The target is an HTH HARE-type domain-containing protein from Bacillaceae.

Target sequence: MAKKTYAIQLLKMVKDSKKAISYEQAAKSLKASNPQLQDTTKNTLGIKNILERFVEIGTMSKTKAGNYK

Starting nanobody, numbered sequentially along the chain: QVQLVESGGGLVQPGGSLRLSCVASGFSTDPETGYMMGWFRQAPGKEREGLSLIEDSPNPFTSYSDSVKGRFTISRDNAKNTVYLQMNSLKPEDTAVYYCVALEYFGVPSPLYWGQGTQVTVSS

Predicted structure:
Amino acid sequence: MAKKTYAIQLLKMVKDSKKAISYEQAAKSLKASNPQLQDTTKNTLGIKNILERFVEIGTMSKTKAGNYK
Amino acid sequence: QVQLVESGGGLVQPGGSLRLSCVASGFSTDPETGYMMGWFRQAPGKEREGLSLIEDSPNPFTSYSDSVKGRFTISRDNAKNTVYLQMNSLKPEDTAVYYCVALEYFGVPSPLYWGQGTQVTVSS
């Protein structure tokens, strides 16, 4: 159940936020909500990749600072 | 290997409707792996625009871009491994190539799959 919802959790997190967030902040929040998700560089980069896929298809955008909205 | 095949595009007059279909295959059956599916479009000279997403669960979360909210509806028929985009009240600005997408949940890499696209033209 938890792995199936990571992309949806990230989408909701970014879209519900009042300001753009960095991938580091998105990863921190996702790990806090999902204790089974190990705090590793590999997992943080995996989260960044998901956010970049959402930017690639146009469901998110990036600010000049590189944050996601 | 995930494969996505779109169909249902064509020429339609303003105010008309079309239903796009996307037949999917090759998804993992591992309960720890899932896919979010959806649609984006791209018109000539414009950036890609994400339109709608749906999760692969019995009670799916859906999302829509503001540009299509209220006019387009995403749905899924799990028995047919098919995702639909019902497009109503079509406008000339909806003219684009429409792509089905699938995003594999949380892997490294996290690949984005899409098909060849289907052309939608809204013109008098």
């Amino acid at each position: 159940m938890a792995k199936k919802t990571y992309a949806i959790q990230l989408l909701k997190m970014v879209k519900d936020s009042k300001k753009a967030i960095s991938y580091e902040q998105a990863a921190k929040s996702l790990k806090a909500s999902n204790p089974q998700l190990q705090d590793t560089t590999k997992n943080t980069l995996g989260i960044k990749n998901i956010l970049e896929r959402f930017v690639e298809i146009g469901t998110m955008s990036k600010t000049k600072a590189g944050n996601y909205k | 290997q995930v494969q996505l095949v779109e169909s249902g595009g064509g020429l339609v007059q303003p105010g008309g409707s079309l239903r796009l279909s996307c037949v999917a295959s090759g998804f993992s059956t591992d309960p720890e792996t899932g896919y979010m599916m959806g649609w984006f479009r791209q018109a000539p000279g414009k950036e890609r625009e994400g339109l709608s997403l749906i999760e692969d669960s019995p009670n799916p979360f859906t999302s829509y871009s503001d540009s299509v909210k209220g006019r387009f509806t995403i749905s899924r028929d799990n028995a047919k491994n098919t995702v639909y985009l019902q497009m109503n009240s079509l406008k000339p600005e909806d003219t684009a190539v429409y792509y089905c997408v699938a995003l594999e949940y949380f892997g490294v890499p996290s690949p984005l799959y899409w098909g060849q696209g289907t052309q939608v033209t809204v013109s008098s």

All structures and outcomes here are computed predictions, and none has been measured.

## Mutant 1

The starting nanobody is the first working design. Its swaps are glycine 34 to aspartate, methionine 36 to glutamate and serine 110 to threonine. Met36 in CDR1 rests on target Ala7, Ile8 and Phe54, while the other two only graze the target. The predicted verdict is an impaired binder. No reliable pose emerges, possibly because a charge suits that nonpolar patch poorly.

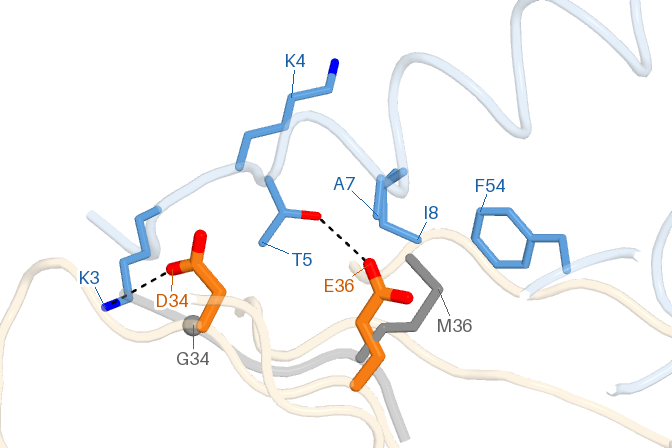
Methionine 36 to glutamate and glycine 34 to aspartate near target Lys4, Ile8 and Phe54, with old side chains gray, new ones orange and target residues blue. Throughout, dashed lines are the polar contacts of just the one model drawn; the text follows the consensus of the predictions, so the two can differ.

## Mutant 2

Glycine 34 goes to arginine, glutamate 55 to aspartate and phenylalanine 61 to tyrosine. In CDR2, Glu55 touches target Ile8, and Phe61 touches Ile8 and Lys12. The interface is predicted to bind worse. Its geometry is too uncertain to show which swap is responsible.

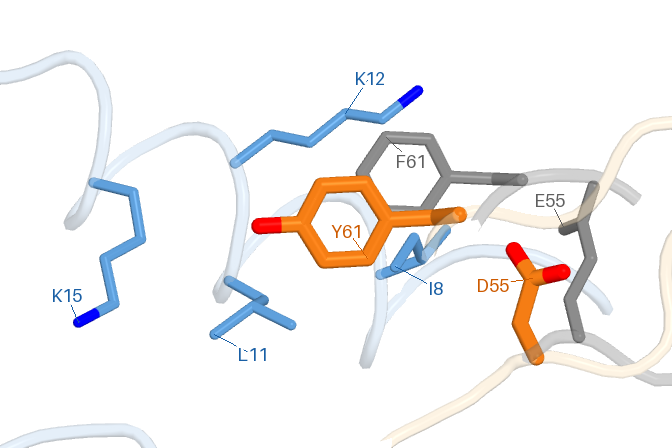
Phenylalanine 61 to tyrosine and glutamate 55 to aspartate, beside target Ile8 and Lys12.

## Mutant 3

The swaps are glycine 34 to asparagine, phenylalanine 61 to serine and phenylalanine 106 to tyrosine. Phe106 in CDR3 lies against target Tyr6, Leu37, Asn43, Gly46 and Ile47. Under these swaps, predicted binding is essentially unaffected, and the working design stays.

The pose shifts: Asn34 meets target Thr5, Ser61 keeps only Ile8, and Tyr106 moves to Ile50. New hydrogen bonds from binder Glu55 to target Thr5 and the backbone of Ala7 and Ile8 may offset losses such as binder Tyr105's hold on target Lys4.

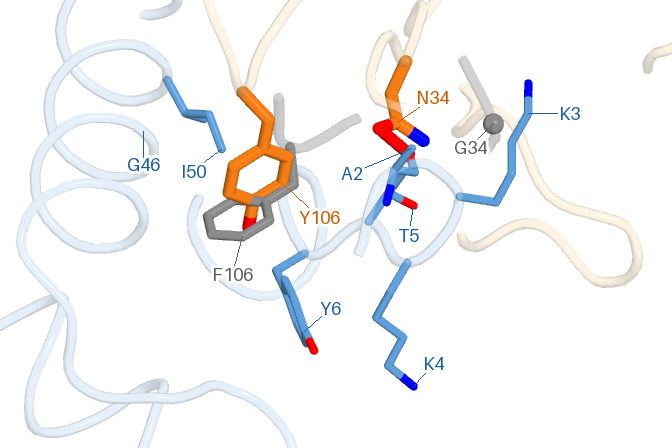
Phenylalanine 106 to tyrosine and glycine 34 to asparagine, with target Thr5, Tyr6 and Ile50.

## Mutant 4

This mutant takes leucine 53 to phenylalanine, leucine 103 to glycine and tyrosine 105 to histidine. Both leucines touch target Phe54, Leu103 also meets target Arg53, and Tyr105 hydrogen-bonds to the target's Lys4 backbone. It is expected to associate less readily than the working design. Its placement is unresolved, though glycine could leave a hollow where leucine packs.

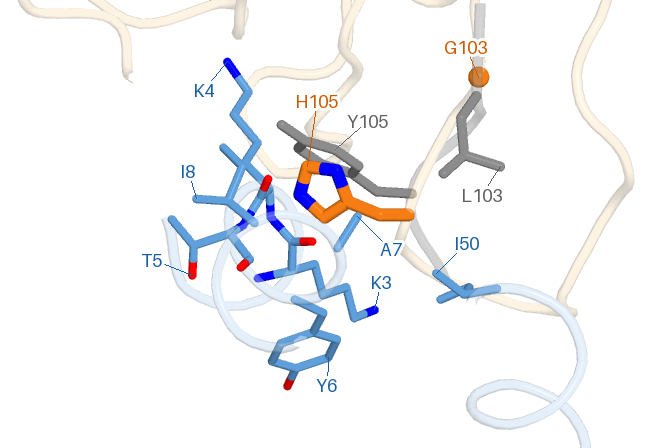
Tyrosine 105 to histidine and leucine 103 to glycine, overlaid on the earlier pose near target Lys4, Ala7 and Ile50.

## Mutant 5

Proline 31 goes to glutamate, glutamate 32 to glutamine and phenylalanine 61 to leucine. The first two, in CDR1, skim the target's N-terminus, and Phe61 covers target Ile8 and Lys12. Put simply, the binder is predicted to stick about as before, and the swaps are not kept. Leu61 touches target Ile8 and Gln9, so a smaller hydrophobe may suffice here, even though hydrogen bonds to the target backbone at Lys4 and Glu56 disappear.

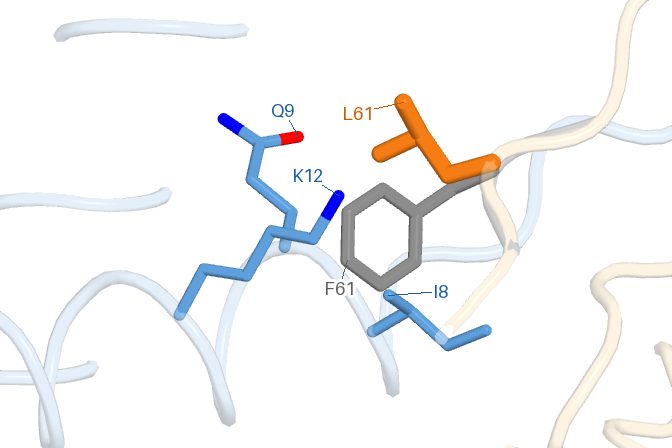
Phenylalanine 61 to leucine by target Ile8, Gln9 and Lys12, with the old binder overlaid on the new pose.

## Mutant 6

CDR2 takes leucine 53 to isoleucine, glutamate 55 to arginine and phenylalanine 61 to proline. Leu53 sits on target Phe54, and the other two share target Ile8. Against the working design, the mutant loses on predicted affinity. There is no dependable pose to explain this, although proline could distort the backbone.

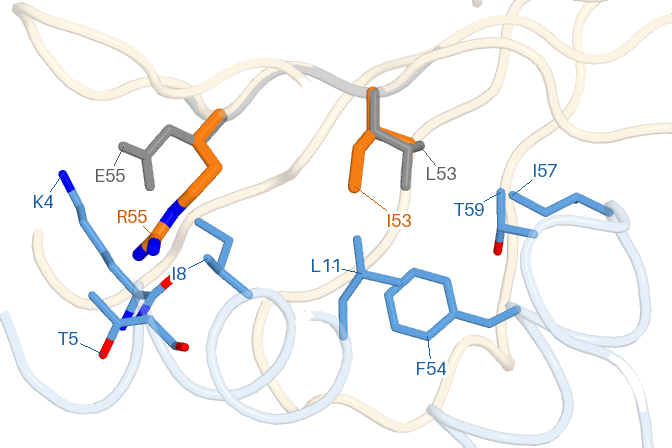
Leucine 53 to isoleucine and glutamate 55 to arginine, overlaid on the earlier pose near target Ile8 and Phe54.

## Mutant 7

The swaps are glutamate 32 to arginine and methionine 36 to histidine. Glu32 brushes target Met1, Lys3 and Lys4, while Met36 occupies the patch around target Ile8 and Phe54. The computed verdict is a weaker binder. The complex is poorly defined, but histidine may be too polar for the patch, and the lysines may repel arginine.

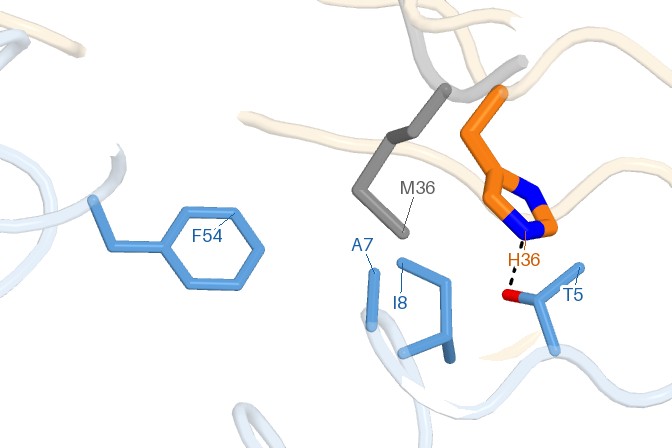
Methionine 36 to histidine, with target Ala7, Ile8 and Phe54.

## Mutant 8

Leucine 53 goes to arginine, glutamate 55 to asparagine and phenylalanine 106 to valine. The old residues contact target Phe54, Ile8 and the surface around Tyr6, respectively. The modelled interface binds worse. No trustworthy arrangement is found, and placing a charge against target Phe54 is one plausible cost.

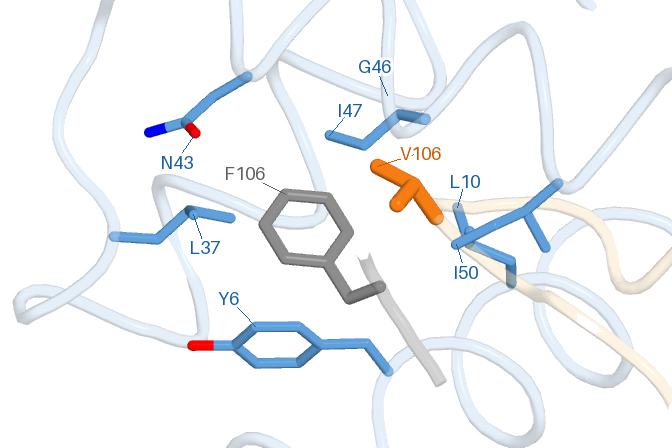
Phenylalanine 106 to valine, overlaid on the earlier pose near target Tyr6, Leu37 and Ile47.

## Mutant 9

This mutant takes leucine 53 to methionine and leucine 112 to phenylalanine. Leu53 meets target Phe54, and Leu112 in CDR3 lies along target Arg53, Glu56 and Ile57. With these swaps, predicted binding is worse. The pose is uncertain, but both replacements are hydrophobic, which suggests that shape matters at one or both sites.

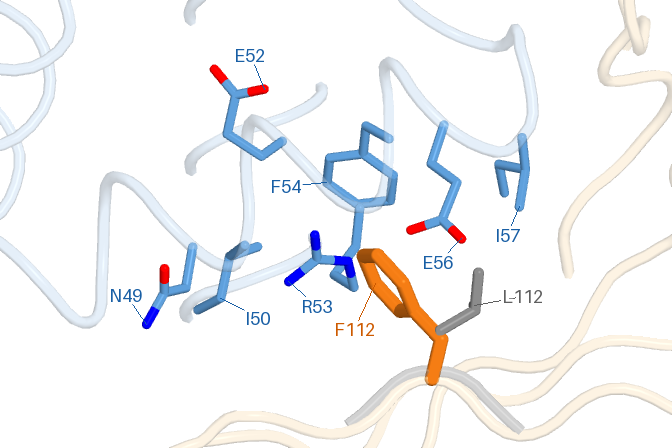
Leucine 112 to phenylalanine, overlaid on the earlier pose near target Arg53, Glu56 and Ile57.

## Mutant 10

The swaps are methionine 36 to arginine, phenylalanine 106 to isoleucine and serine 110 to leucine. Met36 faces target Ile8 and Phe54, Phe106 the surface around Tyr6, and Ser110 skirts the target helix from Gly46 to Arg53. The mutant is expected to associate less readily. It cannot be placed reliably, as with the earlier mutants carrying polar residues at binder position 36, so that patch may again be the difficulty.

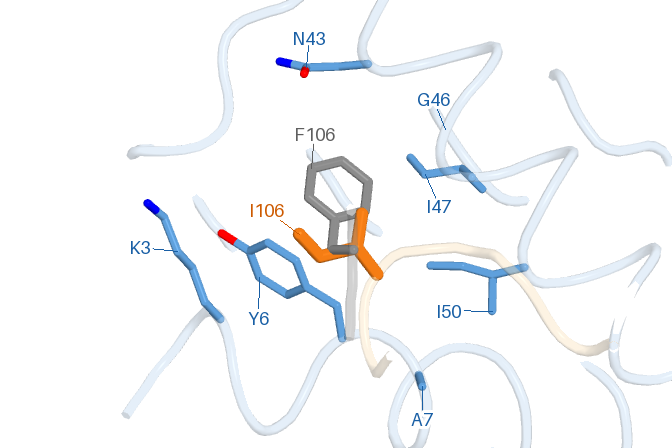
Phenylalanine 106 to isoleucine, overlaid on the earlier pose near target Tyr6, Asn43 and Ile47.

## Mutant 11

CDR1 takes glycine 34 to arginine and methionine 36 to leucine. Gly34 grazes target Lys4, and Met36 rests on target Ala7, Ile8 and Phe54. In short, the binder is predicted to stick far more tightly, and it becomes the working design.

Leu36 keeps target Ile8 and Phe54, while Arg34 only brushes Ala2. Binder Tyr105 loses its hydrogen bond to target Lys4 and its contact with Ala7. Leucine may fit the patch with less flexibility than methionine, but the contacts do not explain so large a gain.

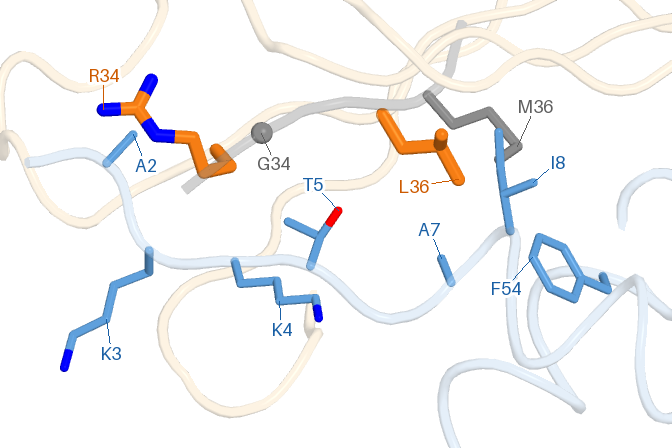
Methionine 36 to leucine and glycine 34 to arginine, with target Ala2, Ile8 and Phe54.

## Mutant 12

In CDR3, valine 101 goes to isoleucine, tyrosine 105 to histidine and serine 110 to tryptophan. Val101 touches target Ile57, Tyr105 now touches Thr5, and Ser110 makes a backbone hydrogen bond to target Arg53. Against the working design, the mutant loses heavily on computed affinity. Ile101 and His105 keep the same partners, while Trp110 trades the hydrogen bond for contact with target Gly46 and Ile50. Its bulk is the likeliest problem.

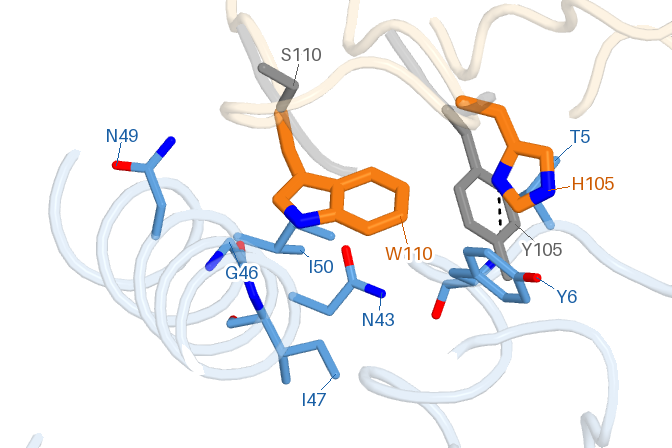
Serine 110 to tryptophan and tyrosine 105 to histidine by target Thr5, Gly46 and Ile50, with the old binder overlaid on the new pose.

## Mutant 13

The swaps are phenylalanine 106 to serine, proline 109 to isoleucine and proline 111 to glycine. In the working design, Phe106 and Pro111 have no lasting target contact, and Pro109 just reaches target Asn49. The predicted verdict is an improved binder, and all three swaps carry forward.

The new residues hardly touch the target. Elsewhere, binder Glu55 gains a salt bridge to target Lys4, Tyr105 regains target Ala7, and Val108 meets target Tyr6. Removing two prolines and an idle ring may let CDR3 settle better.

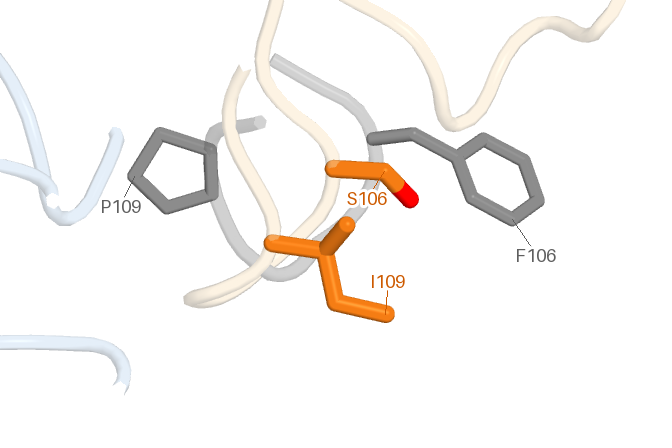
Phenylalanine 106 to serine and proline 109 to isoleucine, with no target residue near enough to draw.

## Mutant 14

Leucine 53 goes to asparagine, asparagine 59 to glutamine and serine 110 to tyrosine. Leu53 contacts target Phe54, Asn59 grazes Lys4, and Ser110 hydrogen-bonds to target Arg53. The interface is predicted to bind far worse. Asn53 leaves target Phe54, Tyr110 exchanges the hydrogen bonds for contact with target Ile50, and binder Phe61 loses target Leu11. Gln59 changes little, so lost nonpolar packing and bulk at 110 are the likelier causes.

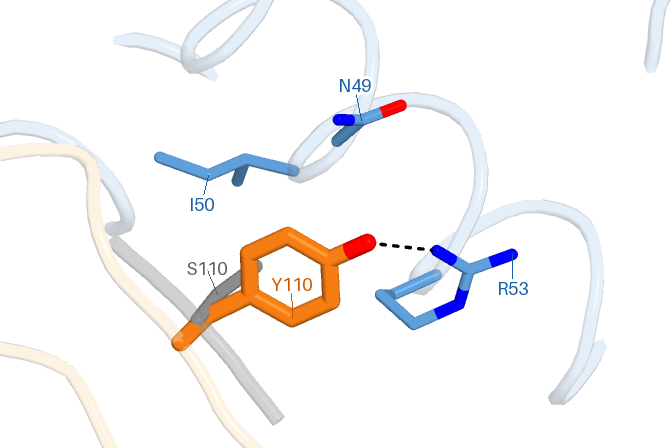
Serine 110 to tyrosine, with target Asn49, Ile50 and Arg53.

## Mutant 15

This mutant takes threonine 29 to glutamate, arginine 34 to glycine and leucine 36 to methionine. Thr29 has no regular partner, Arg34 touches target Thr5, and Leu36 touches Ile8 and Phe54. Under these swaps, modelled binding is about unchanged, and the working design stays.

Met36 also reaches target Ala7 and Leu11, Glu29 stays free, and binder Glu55 loses its salt bridge. Undoing the swaps of mutant 11 costs little here, so their value probably depends on the surrounding sequence.

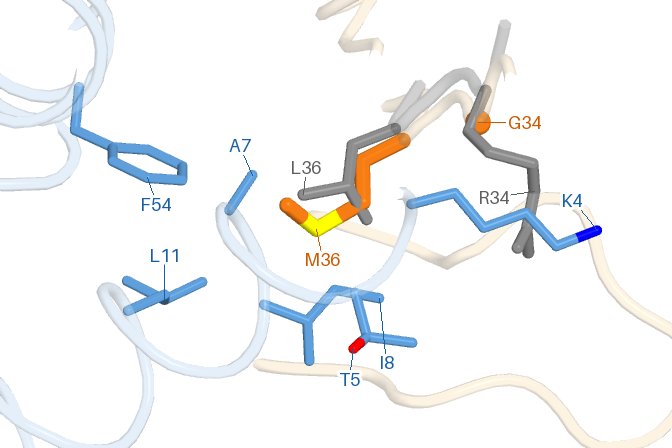
Leucine 36 to methionine and arginine 34 to glycine, with target Lys4, Ile8, Leu11 and Phe54.

## Mutant 16

The swaps are glutamate 55 to serine, serine 57 to glycine and serine 110 to alanine. Glu55 pairs with target Lys4 and touches Ile8, Ser57 has no stable contact, and Ser110 bonds to target Arg53. The mutant is expected to associate more readily than the working design, and replaces it.

Ala110 makes a backbone hydrogen bond to target Asn49, and Ser55 only skims Ile8. Binder Glu32 gains a salt bridge to target Lys3, while Arg34 moves against target Lys4 despite their like charges. Smaller side chains may allow better seating, though no swap is tested alone.

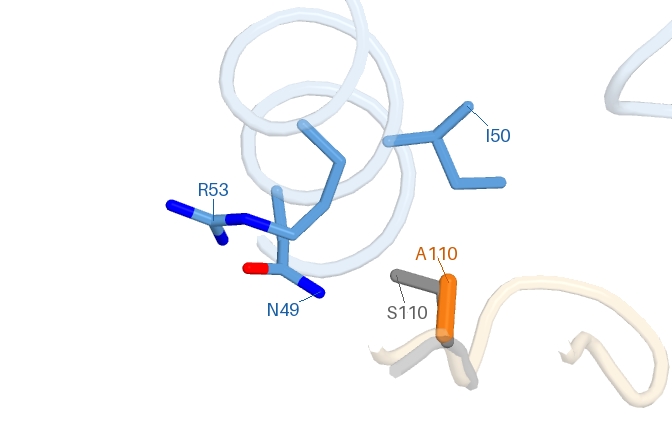
Serine 110 to alanine, with target Asn49, Ile50 and Arg53.

## Mutant 17

Phenylalanine 61 goes to serine, valine 108 to isoleucine and alanine 110 to threonine. Phe61 covers target Ile8, Leu11 and Lys12; Val108 nestles among target Tyr6, Asn43, Gly46 and Ile47; and Ala110 bonds to target Asn49. Put simply, the binder is predicted to stick far less tightly.

The pose shifts, leaving Ser61 with only target Ile8, Ile108 with only Gly46, and Thr110 without a lasting partner. The larger CDR3 residues may push the loop out of place, and new contacts from binder Thr62 and Ile109 apparently do not compensate.

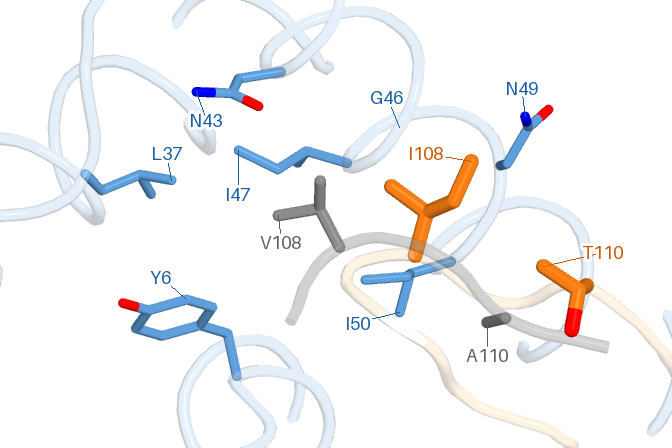
Valine 108 to isoleucine and alanine 110 to threonine, with target Tyr6, Gly46 and Asn49.

## Mutant 18

The swaps are glutamate 32 to arginine and glycine 107 to leucine. Glu32 forms salt bridges with target Lys3 and Lys4, and Gly107 lightly touches target Lys3, Tyr6 and Ile50. Against the working design, the mutant loses by a wide margin on predicted affinity. Leu107 reaches target Tyr6 and Asn43, but the salt bridges vanish, as does binder Tyr105's bond to the Lys4 backbone. The charge reversal probably outweighs the added packing.

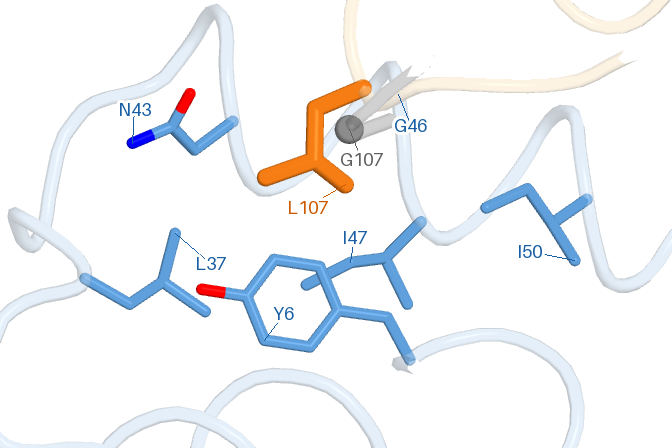
Glycine 107 to leucine by target Tyr6 and Asn43, with the old binder overlaid on the new pose.

## Mutant 19

Glutamate 32 goes to leucine, arginine 34 to glycine and phenylalanine 61 to serine. Glu32 pairs with target Lys3 and Lys4, Arg34 leans on Lys4, and Phe61 spans target Ile8, Leu11 and Lys12. The computed verdict is a greatly impaired binder. Leu32 and Gly34 hold no steady contact, Ser61 only grazes the target, and binder Tyr105 loses its hydrogen bond to target Lys4 and its contact with Ala7. Lost charge pairing and lost packing probably both contribute.

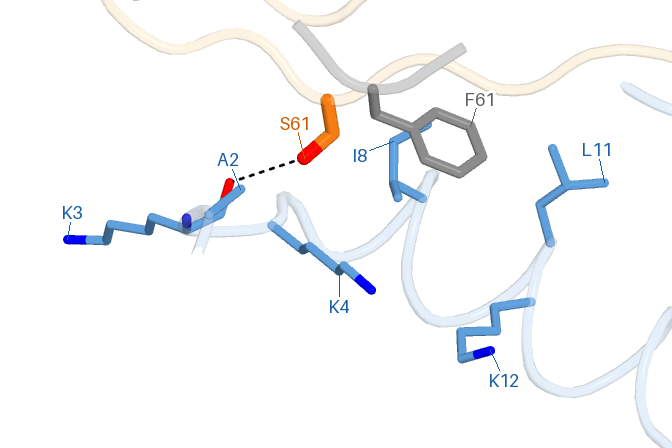
Phenylalanine 61 to serine, with target Lys4, Ile8, Leu11 and Lys12.

## What the predictions favor

The best design overall is mutant 16, which includes the swaps of mutants 11 and 13 and is predicted to bind far better than the start, with a confidently modelled interface.

Final sequence: QVQLVESGGGLVQPGGSLRLSCVASGFSTDPETRYLMGWFRQAPGKEREGLSLISDGPNPFTSYSDSVKGRFTISRDNAKNTVYLQMNSLKPEDTAVYYCVALEYSGVIAGLYWGQGTQVTVSS

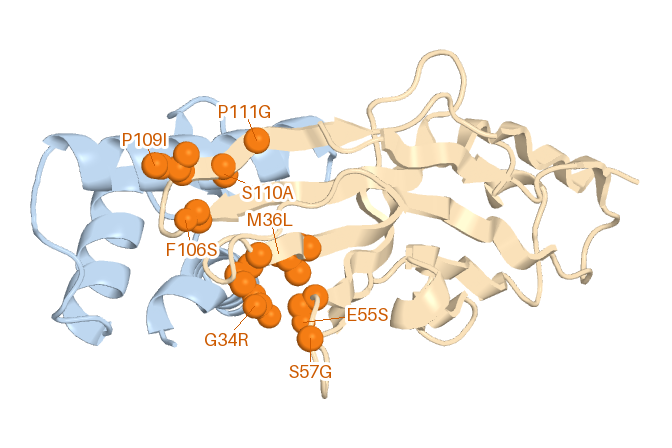
The final complex, with the target pale blue, the binder pale orange and side chains that differ from the start as orange spheres.

The predictions favor a nonpolar core over the target's helices. Binder Leu36, Leu53 and Leu103 surround target Phe54, while Leu36 and Phe61 cover target Ile8. Binder Phe40, Val101 and Leu112 meet target Ile57, and framework Arg48 and Gly50 hydrogen-bond to the target backbone there. Position 36 accepts leucine or methionine. Every mutant replacing binder Leu53 fares worse, though always alongside other swaps. Phe61 can be replaced in some early mutants but looks worth keeping in the final design.

Around that core, the predictions favor an acidic residue at binder position 32 for target Lys3 and Lys4, tyrosine at 105 for the Lys4 backbone, and valine at 108 beside target Tyr6. Alanine or serine suits position 110, where the binder can hydrogen-bond to the helix carrying target Asn49 and Arg53. Position 106 needs no aromatic ring in the final design.

The predictions disfavor polar or charged residues at binder position 36, anything larger than serine at 110, and a positive charge at 32. Each of these preferences is inferred from swaps made in combination.